Nanobody edits against a DUF4351 domain protein

The target was a DUF4351 domain-containing protein from Alcaligenaceae, possibly just one domain of it: MKQITHPPVQETLQHLQILSADEKLRWAALQHDIAMLDERTALNRATRKGEQQGRQANAVTTFNQLLLRKFGHIPAPIQDRIAAADLTALQQWTLNVLDANRIEEVFDPVS

The starting nanobody, numbered sequentially along its chain, was: EVQLVESGGGLVQAGGSLRLSCVASGITMGNGQSAWYRQPPGNERDWVATILNDLIYYADSVKGRFTVSRDNAKNTLYLQMNSLEPEDTATYYCWDQNPAIWGQGTLVTVSS

Predicted complex (target, then binder):
């Protein structure tokens, strides 16, 4: 039962019955502030997710462009690997292009 | 729900032309990469062409003969194939980056 927002306010229903008009206004303002805080938290999460998705997409675009310029193609299995990769892997693979002589070495740089 | 659907494949004689279409539904094509791949019978799926923002890249085997384009208003990727050769015989697949998704393919057969 999670109807209690703040224990001091919700500990007794009789307390609510004796509130003055000014106290009822303060209580309503607190409930409004809590609702606005929840909305702001949700917006902040959506913004961070959108920024992370944008960084991923830019990294994929950059990496694919490097592969095309250096090796002249992107094999279909490579597109599937790129789609499954996180940003850290993409950034490492982008650096690996510098030393790779074959496209497979980008993903498995064995000496 | 989300899908790419290729069309325009068929049988054509060498030297002929075909225009392939790839219509996206459930997503908006156009920000990022779209590409054409092809899979010749009994072979691996090979890269054909990529459109990446305003940049266009072609496999050496199709340069000068194939043209890729994208119409964002129609949510459609195109491949114009001219001067077709028997070696162009393949199932042609559309691919898009966001989300990373493949179409089901359209068969192109080039007879001599």
């Amino acid at each position: 039962m999670k109807q209690i927002t703040h224990p001091p306010v919700q500990e007794t229903l009789q307390h609510l019955q004796i509130l003055s008009a000014d106290e009822k206004l303060r209580w309503a303002a607190l409930q409004h502030d809590i609702a606005m805080l929840d909305e702001r938290t949700a917006l902040n999460r959506a913004t961070r997710k959108g920024e992370q998705q944008g960084r991923q997409a830019n990294a994929v675009t950059t990496f694919n462009q490097l592969l095309l310029r250096k090796f002249g193609h992107i094999p279909a299995p490579i597109q599937d690997r790129i789609a499954a990769a996180d940003l850290t892997a993409l950034q490492q693979w982008t650096l690996n292009v510098l030393d790779a002589n074959r496209i497979e070495e980008v993903f498995d740089p064995v000496s | 729900e989300v899908q790419l659907v290729e069309s325009g494949g068929g049988l054509v004689q060498a030297g002929g032309s075909l225009r392939l279409s790839c219509v996206a539904s459930g997503i908006t094509m156009g920000n990022g990469q779209s590409a054409w791949y092809r899979q010749p019978p009994g072979n691996e799926r090979d890269w054909v062409a990529t459109i990446l923002n305003d940049l266009i890249y072609y496999a050496d085997s199709v340069k000068g003969r194939f043209t890729v384009s994208r119409d964002n208003a129609k949510n459609t990727l195109y491949l114009q194939m001219n001067s077709l050769e028997p070696e162009d015989t393949a199932t042609y697949y559309c691919w898009d980056q966001n989300p990373a998704i493949w179409g089901q393919g359209t068969l192109v057969t080039v007879s001599s």

All structures and binding effects here were predicted from computed models rather than measured.

In round 1, with Y57F/P99A, the predicted association with the target improved. In CDR2, F57 lay against target L68 as the tyrosine had, while CDR3 position 99 made no lasting contact before or after. Nearby, binder W95 gained a hydrogen bond to target Q79 and contact with A83. The benefit may have been indirect, and neither edit could be credited alone. Both were carried forward into the current lead.

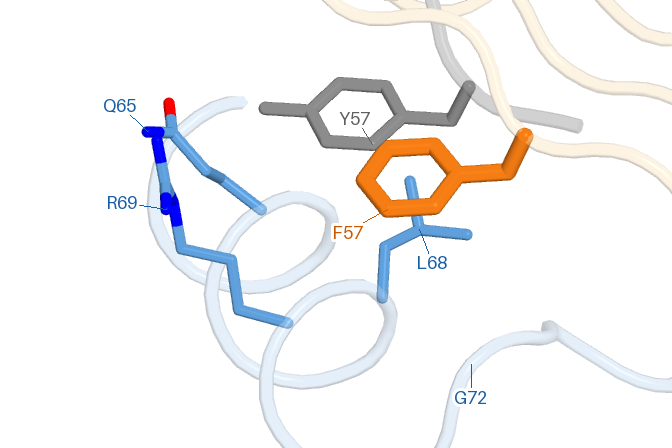
Y57F is shown near target Q65, L68, R69 and G72, with the old side chain gray, the new one orange and target residues blue. Here and below, any dashes link polar atoms that lie close in one sampled model; the text follows the consensus of the predictions, so the two can differ.

In round 2, Q33Y/L52N/F57V was predicted to hinder binding severely. In CDR1, Y33 traded the lead's hydrogen bond to target Q79 for contact with N64, L68, I74 and Q79. In CDR2, N52 bonded to the target's T61 backbone but gave up leucine's packing, and V57 no longer reached target L68. The new contacts apparently could not replace the lost nonpolar cover.

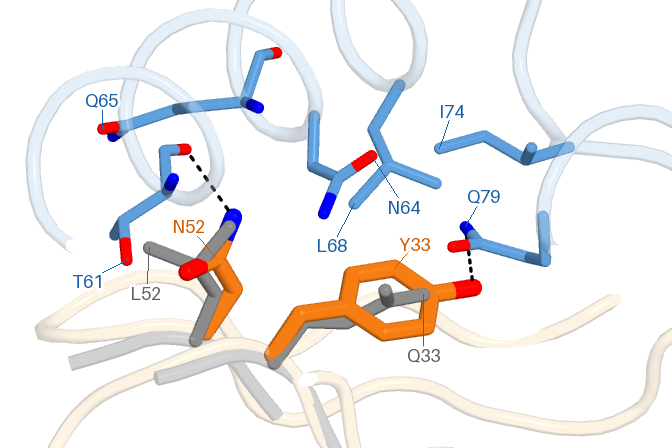
Q33Y and L52N are shown near target T61, N64, L68 and Q79, with the old binder laid onto the new pose.

In round 3, L52F/L55R left a much weaker binder in the prediction, with no reliable placement on the target. Both CDR2 leucines had rested against target Q65. Phenylalanine may have been too bulky, and arginine would have brought positive charge near target R69.

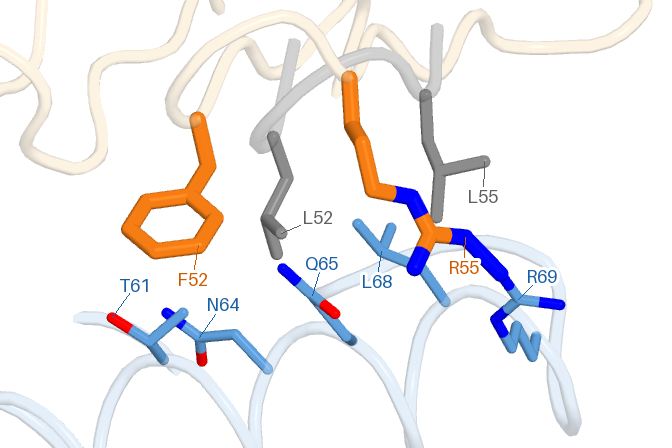
L52F and L55R are shown near target T61, N64, Q65 and R69.

In round 4, introducing Q33R/W95S/Q97L was predicted to weaken binding sharply, and no convincing complex emerged. In CDR3, W95 had covered target Q79 and A83, and Q97 had hydrogen-bonded to target T61 and the A57 backbone. Serine lacks the ring's surface and a leucine side chain cannot hydrogen-bond, so either could have contributed, as could the new charge at 33.

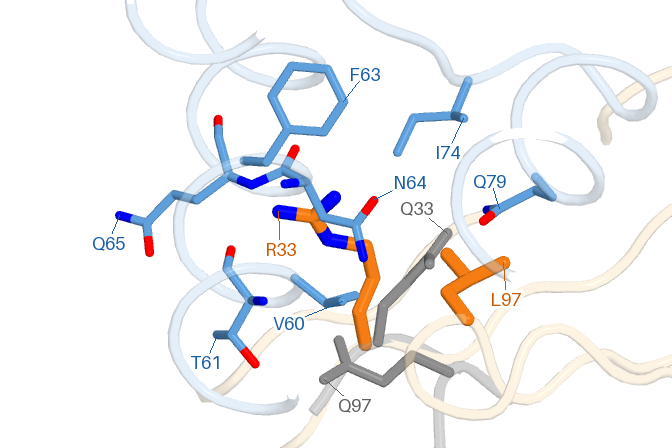
Q97L and Q33R are shown near target V60, T61, N64 and Q79, laid onto the earlier pose.

In round 5, Q33W/W95Y was set against the current lead, and its predicted binding was far inferior. Both original residues had hydrogen-bonded to target Q79. The variant could not be placed with confidence, so it was unclear whether the bulk at 33 or the reshaped ring at 95 mattered more.

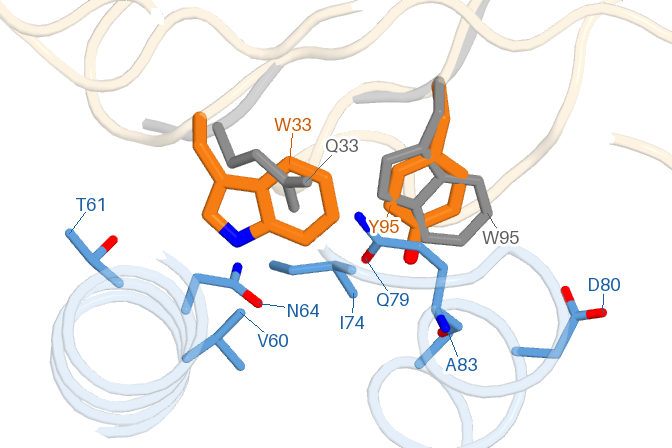
Q33W and W95Y are shown near target N64, Q79 and A83, laid onto the earlier pose.

In round 6, with Q33N/L52Y, the modelled association deteriorated greatly. N33 bonded to target Q65 instead of Q79, and Y52 kept target T61 and Q65 but lost N64. Binder F57 gained contacts, yet W95 lost its bond to target Q79 and its contact with A83. This suggested a shift away from the Q79 side of the site.

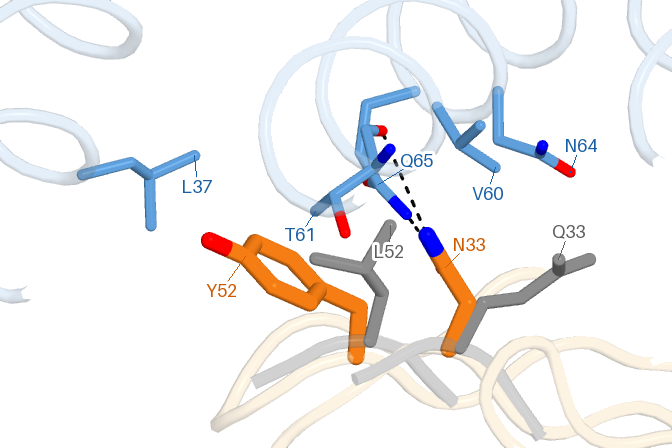
L52Y and Q33N are shown near target T61, N64 and Q65, with the old binder laid onto the new pose.

In round 7, Q33L/L55E was computed to hinder binding badly. The edits removed a polar side chain bonded to target Q79 and put an acid where leucine had met target Q65. Without a dependable pose, there were no new contacts to explain the result.

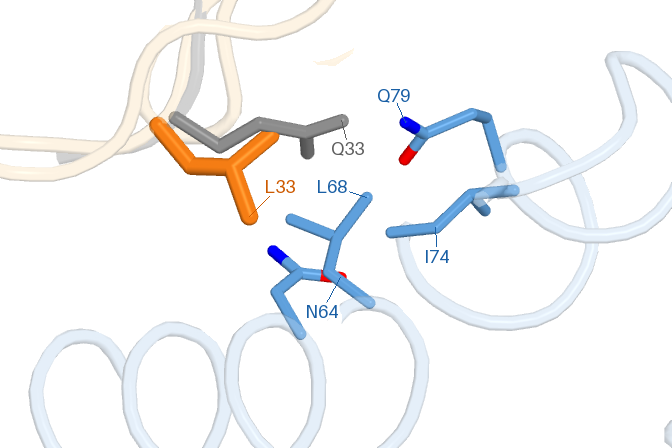
Q33L is shown near target N64, L68, I74 and Q79, laid onto the earlier pose.

In round 8, L55S/F57M gave a far weaker predicted binder. S55 lost target Q65 and only grazed R69, while M57 lay along target L68 and R69. Binder Q33 and W95 both lost their bonds to target Q79, so the CDR2 changes seemed to unsettle distant contacts too.

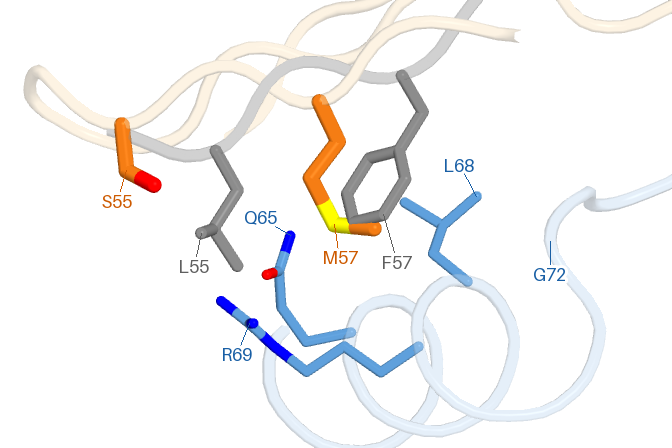
F57M and L55S are shown near target Q65, L68, R69 and G72.

In round 9, introducing T50F/L55S was expected to weaken binding greatly, and the model found no trustworthy arrangement. T50 in CDR2 had sat against target L68, where a phenyl ring may not have fitted. However, the serine at 55 had also been part of the previous loss.

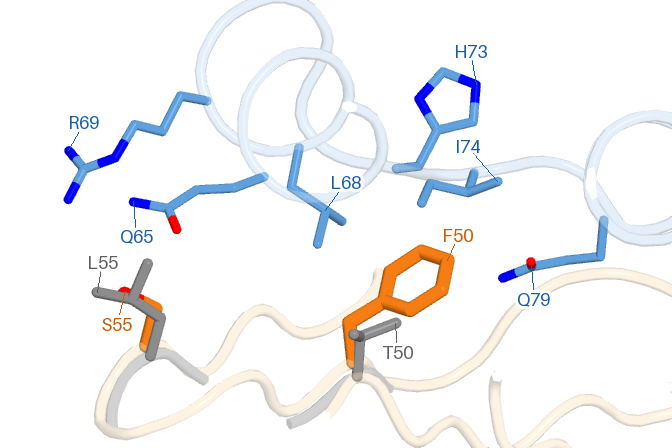
L55S and T50F are shown near target Q65, L68 and H73, laid onto the earlier pose.

In round 10, T50M/L52H/A100M proved far inferior to the current lead in predicted binding, and its position was uncertain. The edits lengthened the residue against target L68, put a polar ring where leucine had met target T61, N64 and Q65, and enlarged a CDR3 alanine that skimmed target A83. Crowding was plausible but not established.

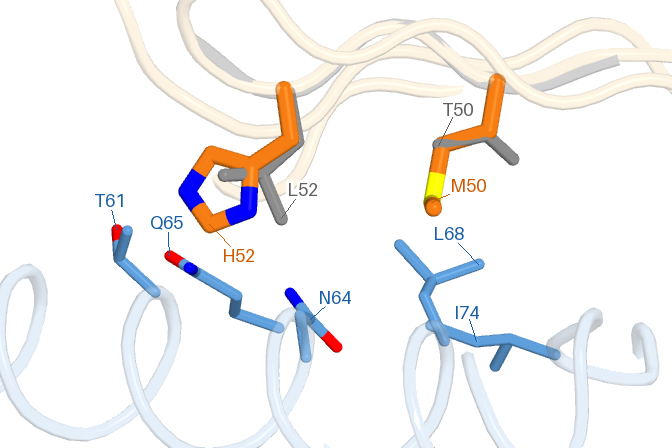
L52H and T50M are shown near target T61, N64, Q65 and L68, laid onto the earlier pose.

In round 11, with Q33L/L55E/F57Y, the predicted association improved. L33 gave up the bond to target Q79 and settled against N64. Where leucine had simply touched target Q65, E55 hydrogen-bonded to it and formed a salt bridge with R69, a natural partner for a carboxylate. Y57 stayed against target L68. All three edits were carried into the current lead.

This variant differed from that of round 7 only at 57, so tyrosine rather than phenylalanine made the difference alongside L33 and E55. Its hydroxyl had no evident partner, and the contacts did not explain the rescue.

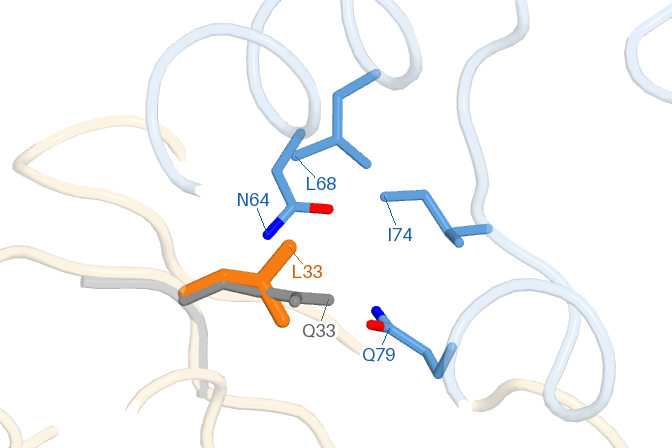
Q33L is shown near target N64, L68, I74 and Q79.

In round 12, L33N/A100L was predicted to hinder binding heavily. N33 added a hydrogen bond to target N64, and L100 made fuller contact with target A83. But binder W95 lost A83 and its bond to target Q79, and binder L52 lost target L68. The larger residue at 100 may have displaced the tryptophan, though the edits were not separated.

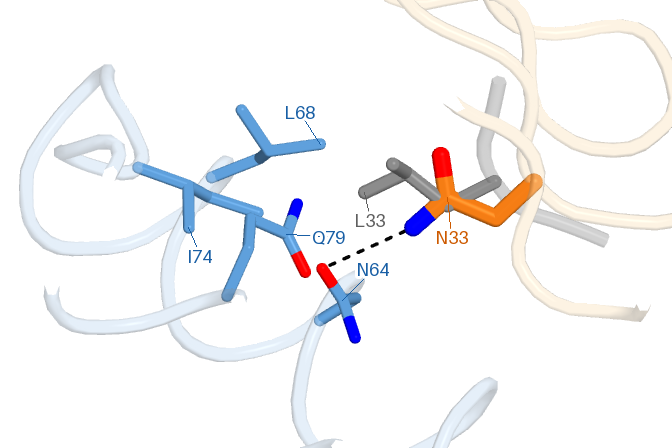
L33N is shown near target N64, L68, I74 and Q79.

In round 13, L52Y/Q97S left a much weaker binder by prediction, with no credible pose. L52 had fitted against target N64, Q65 and L68, while Q97 had hydrogen-bonded to target T61 and N64. Tyrosine may have overfilled the first site, and serine was probably too short for the second.

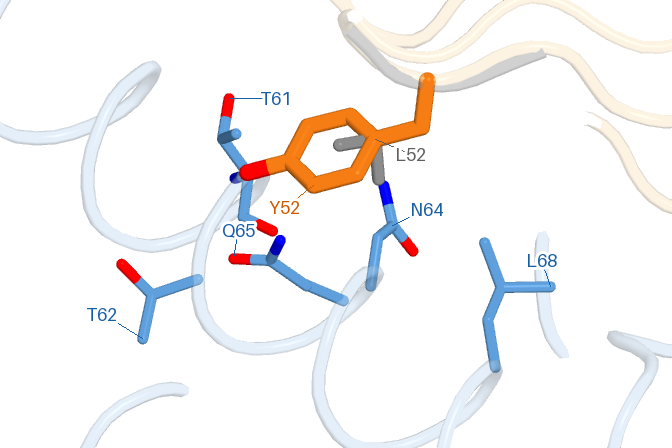
L52Y is shown near target T61, N64, Q65 and L68, laid onto the earlier pose.

In round 14, introducing D54T/E55I/Y57R was predicted to weaken binding markedly. CDR2 position 54 had no persistent contact either way. I55 could keep neither the bond to target Q65 nor the salt bridge to R69, and R57 only brushed target L68 and G72. Removing two acids and adding an arginine probably suited the surroundings of target R69 poorly.

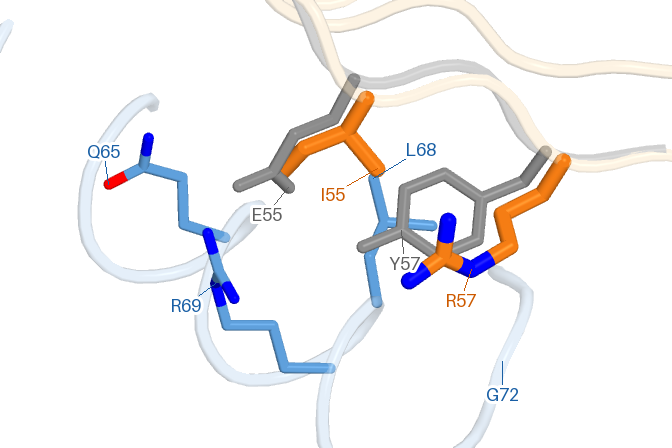
E55I and Y57R are shown near target Q65, L68, R69 and G72.

In round 15, L33E/L52I was compared with the current lead and computed to bind far less well, with no settled pose. Both leucines had touched target N64. Burying an acid there could have been costly, and isoleucine's earlier branch point may have spoiled the fit at 52.

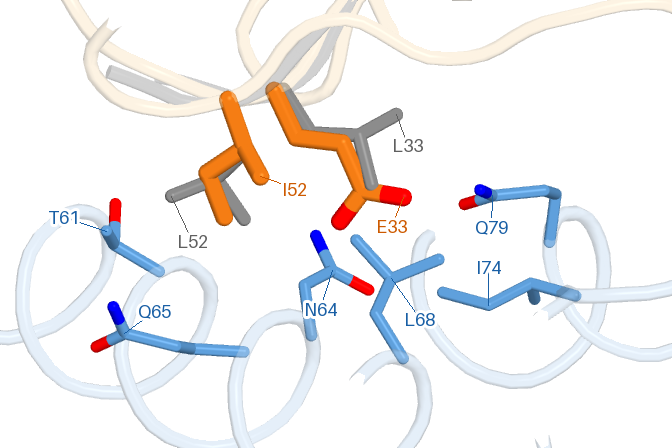
L33E and L52I are shown near target N64, Q65, L68 and Q79, laid onto the earlier pose.

In round 16, with Q97T/N98F, the predicted association deteriorated steeply. T97 still touched target V60 but lost the hydrogen bonds to T61 and N64, presumably for lack of reach. Next door in CDR3, F98 only skimmed target A57, as asparagine had, so its ring offered little in return.

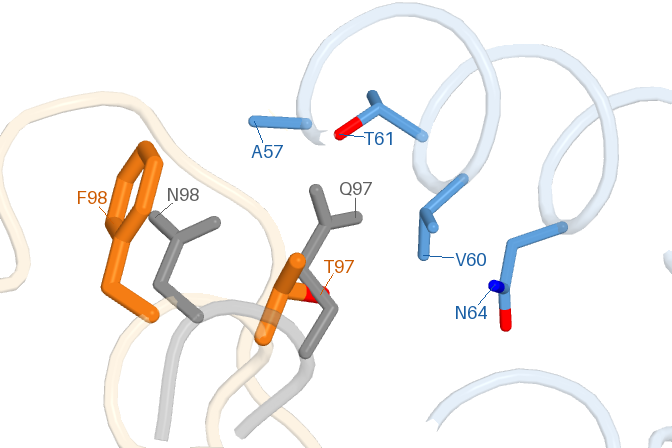
Q97T and N98F are shown near target A57, V60, T61 and N64.

In round 17, W95Q/Q97Y was predicted to hinder binding severely, and the complex could not be modelled confidently. Glutamine at 95 could in principle still bond to target Q79 but lacked the broad ring that had covered Q79 and A83. Tyrosine at 97 replaced the flexible amide that had bridged target T61 and N64.

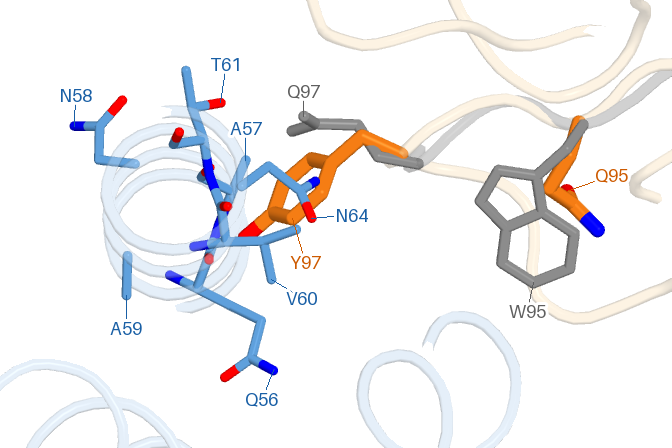
Q97Y and W95Q are shown near target V60, T61 and N64, laid onto the earlier pose.

The best design was that of round 11, carrying Q33L/L55E/P99A relative to the start, with tyrosine restored at 57. It was predicted to bind far better than the starting nanobody, with moderate confidence in the interface.

Its sequence was: EVQLVESGGGLVQAGGSLRLSCVASGITMGNGLSAWYRQPPGNERDWVATILNDEIYYADSVKGRFTVSRDNAKNTLYLQMNSLEPEDTATYYCWDQNAAIWGQGTLVTVSS

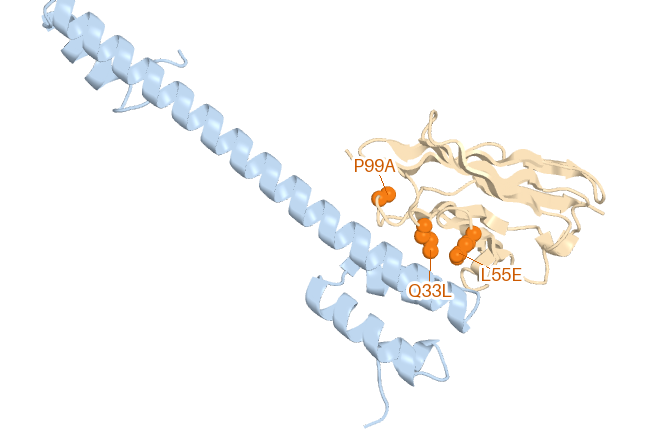
The final complex is shown with the target pale blue, the binder pale orange and side chains that differ from the start as orange spheres.

The predictions favored a binder that covered target L68 with T50, L52 and Y57, offered E55 to target Q65 and R69, and set L33 against target N64. That leucine and glutamate paid off only with tyrosine at 57. In CDR3, they favored tryptophan's broad ring at 95 against target Q79 and A83, and glutamine's long polar side chain at 97 for target T61 and N64. The framework, never edited, supplied the rest: Y37 bonded to target Q79 and the I74 backbone, W102 bonded to target D80, R45 met target A76, and W47 met target H73.

Because edits came in groups, the warnings apply to combinations. The predictions disfavored those that replaced L52, W95 or Q97, enlarged 50 or 100, put an aromatic or charged residue at 33, or brought arginine near target R69. Added contacts did not help in variants where W95 lost its hold on the target.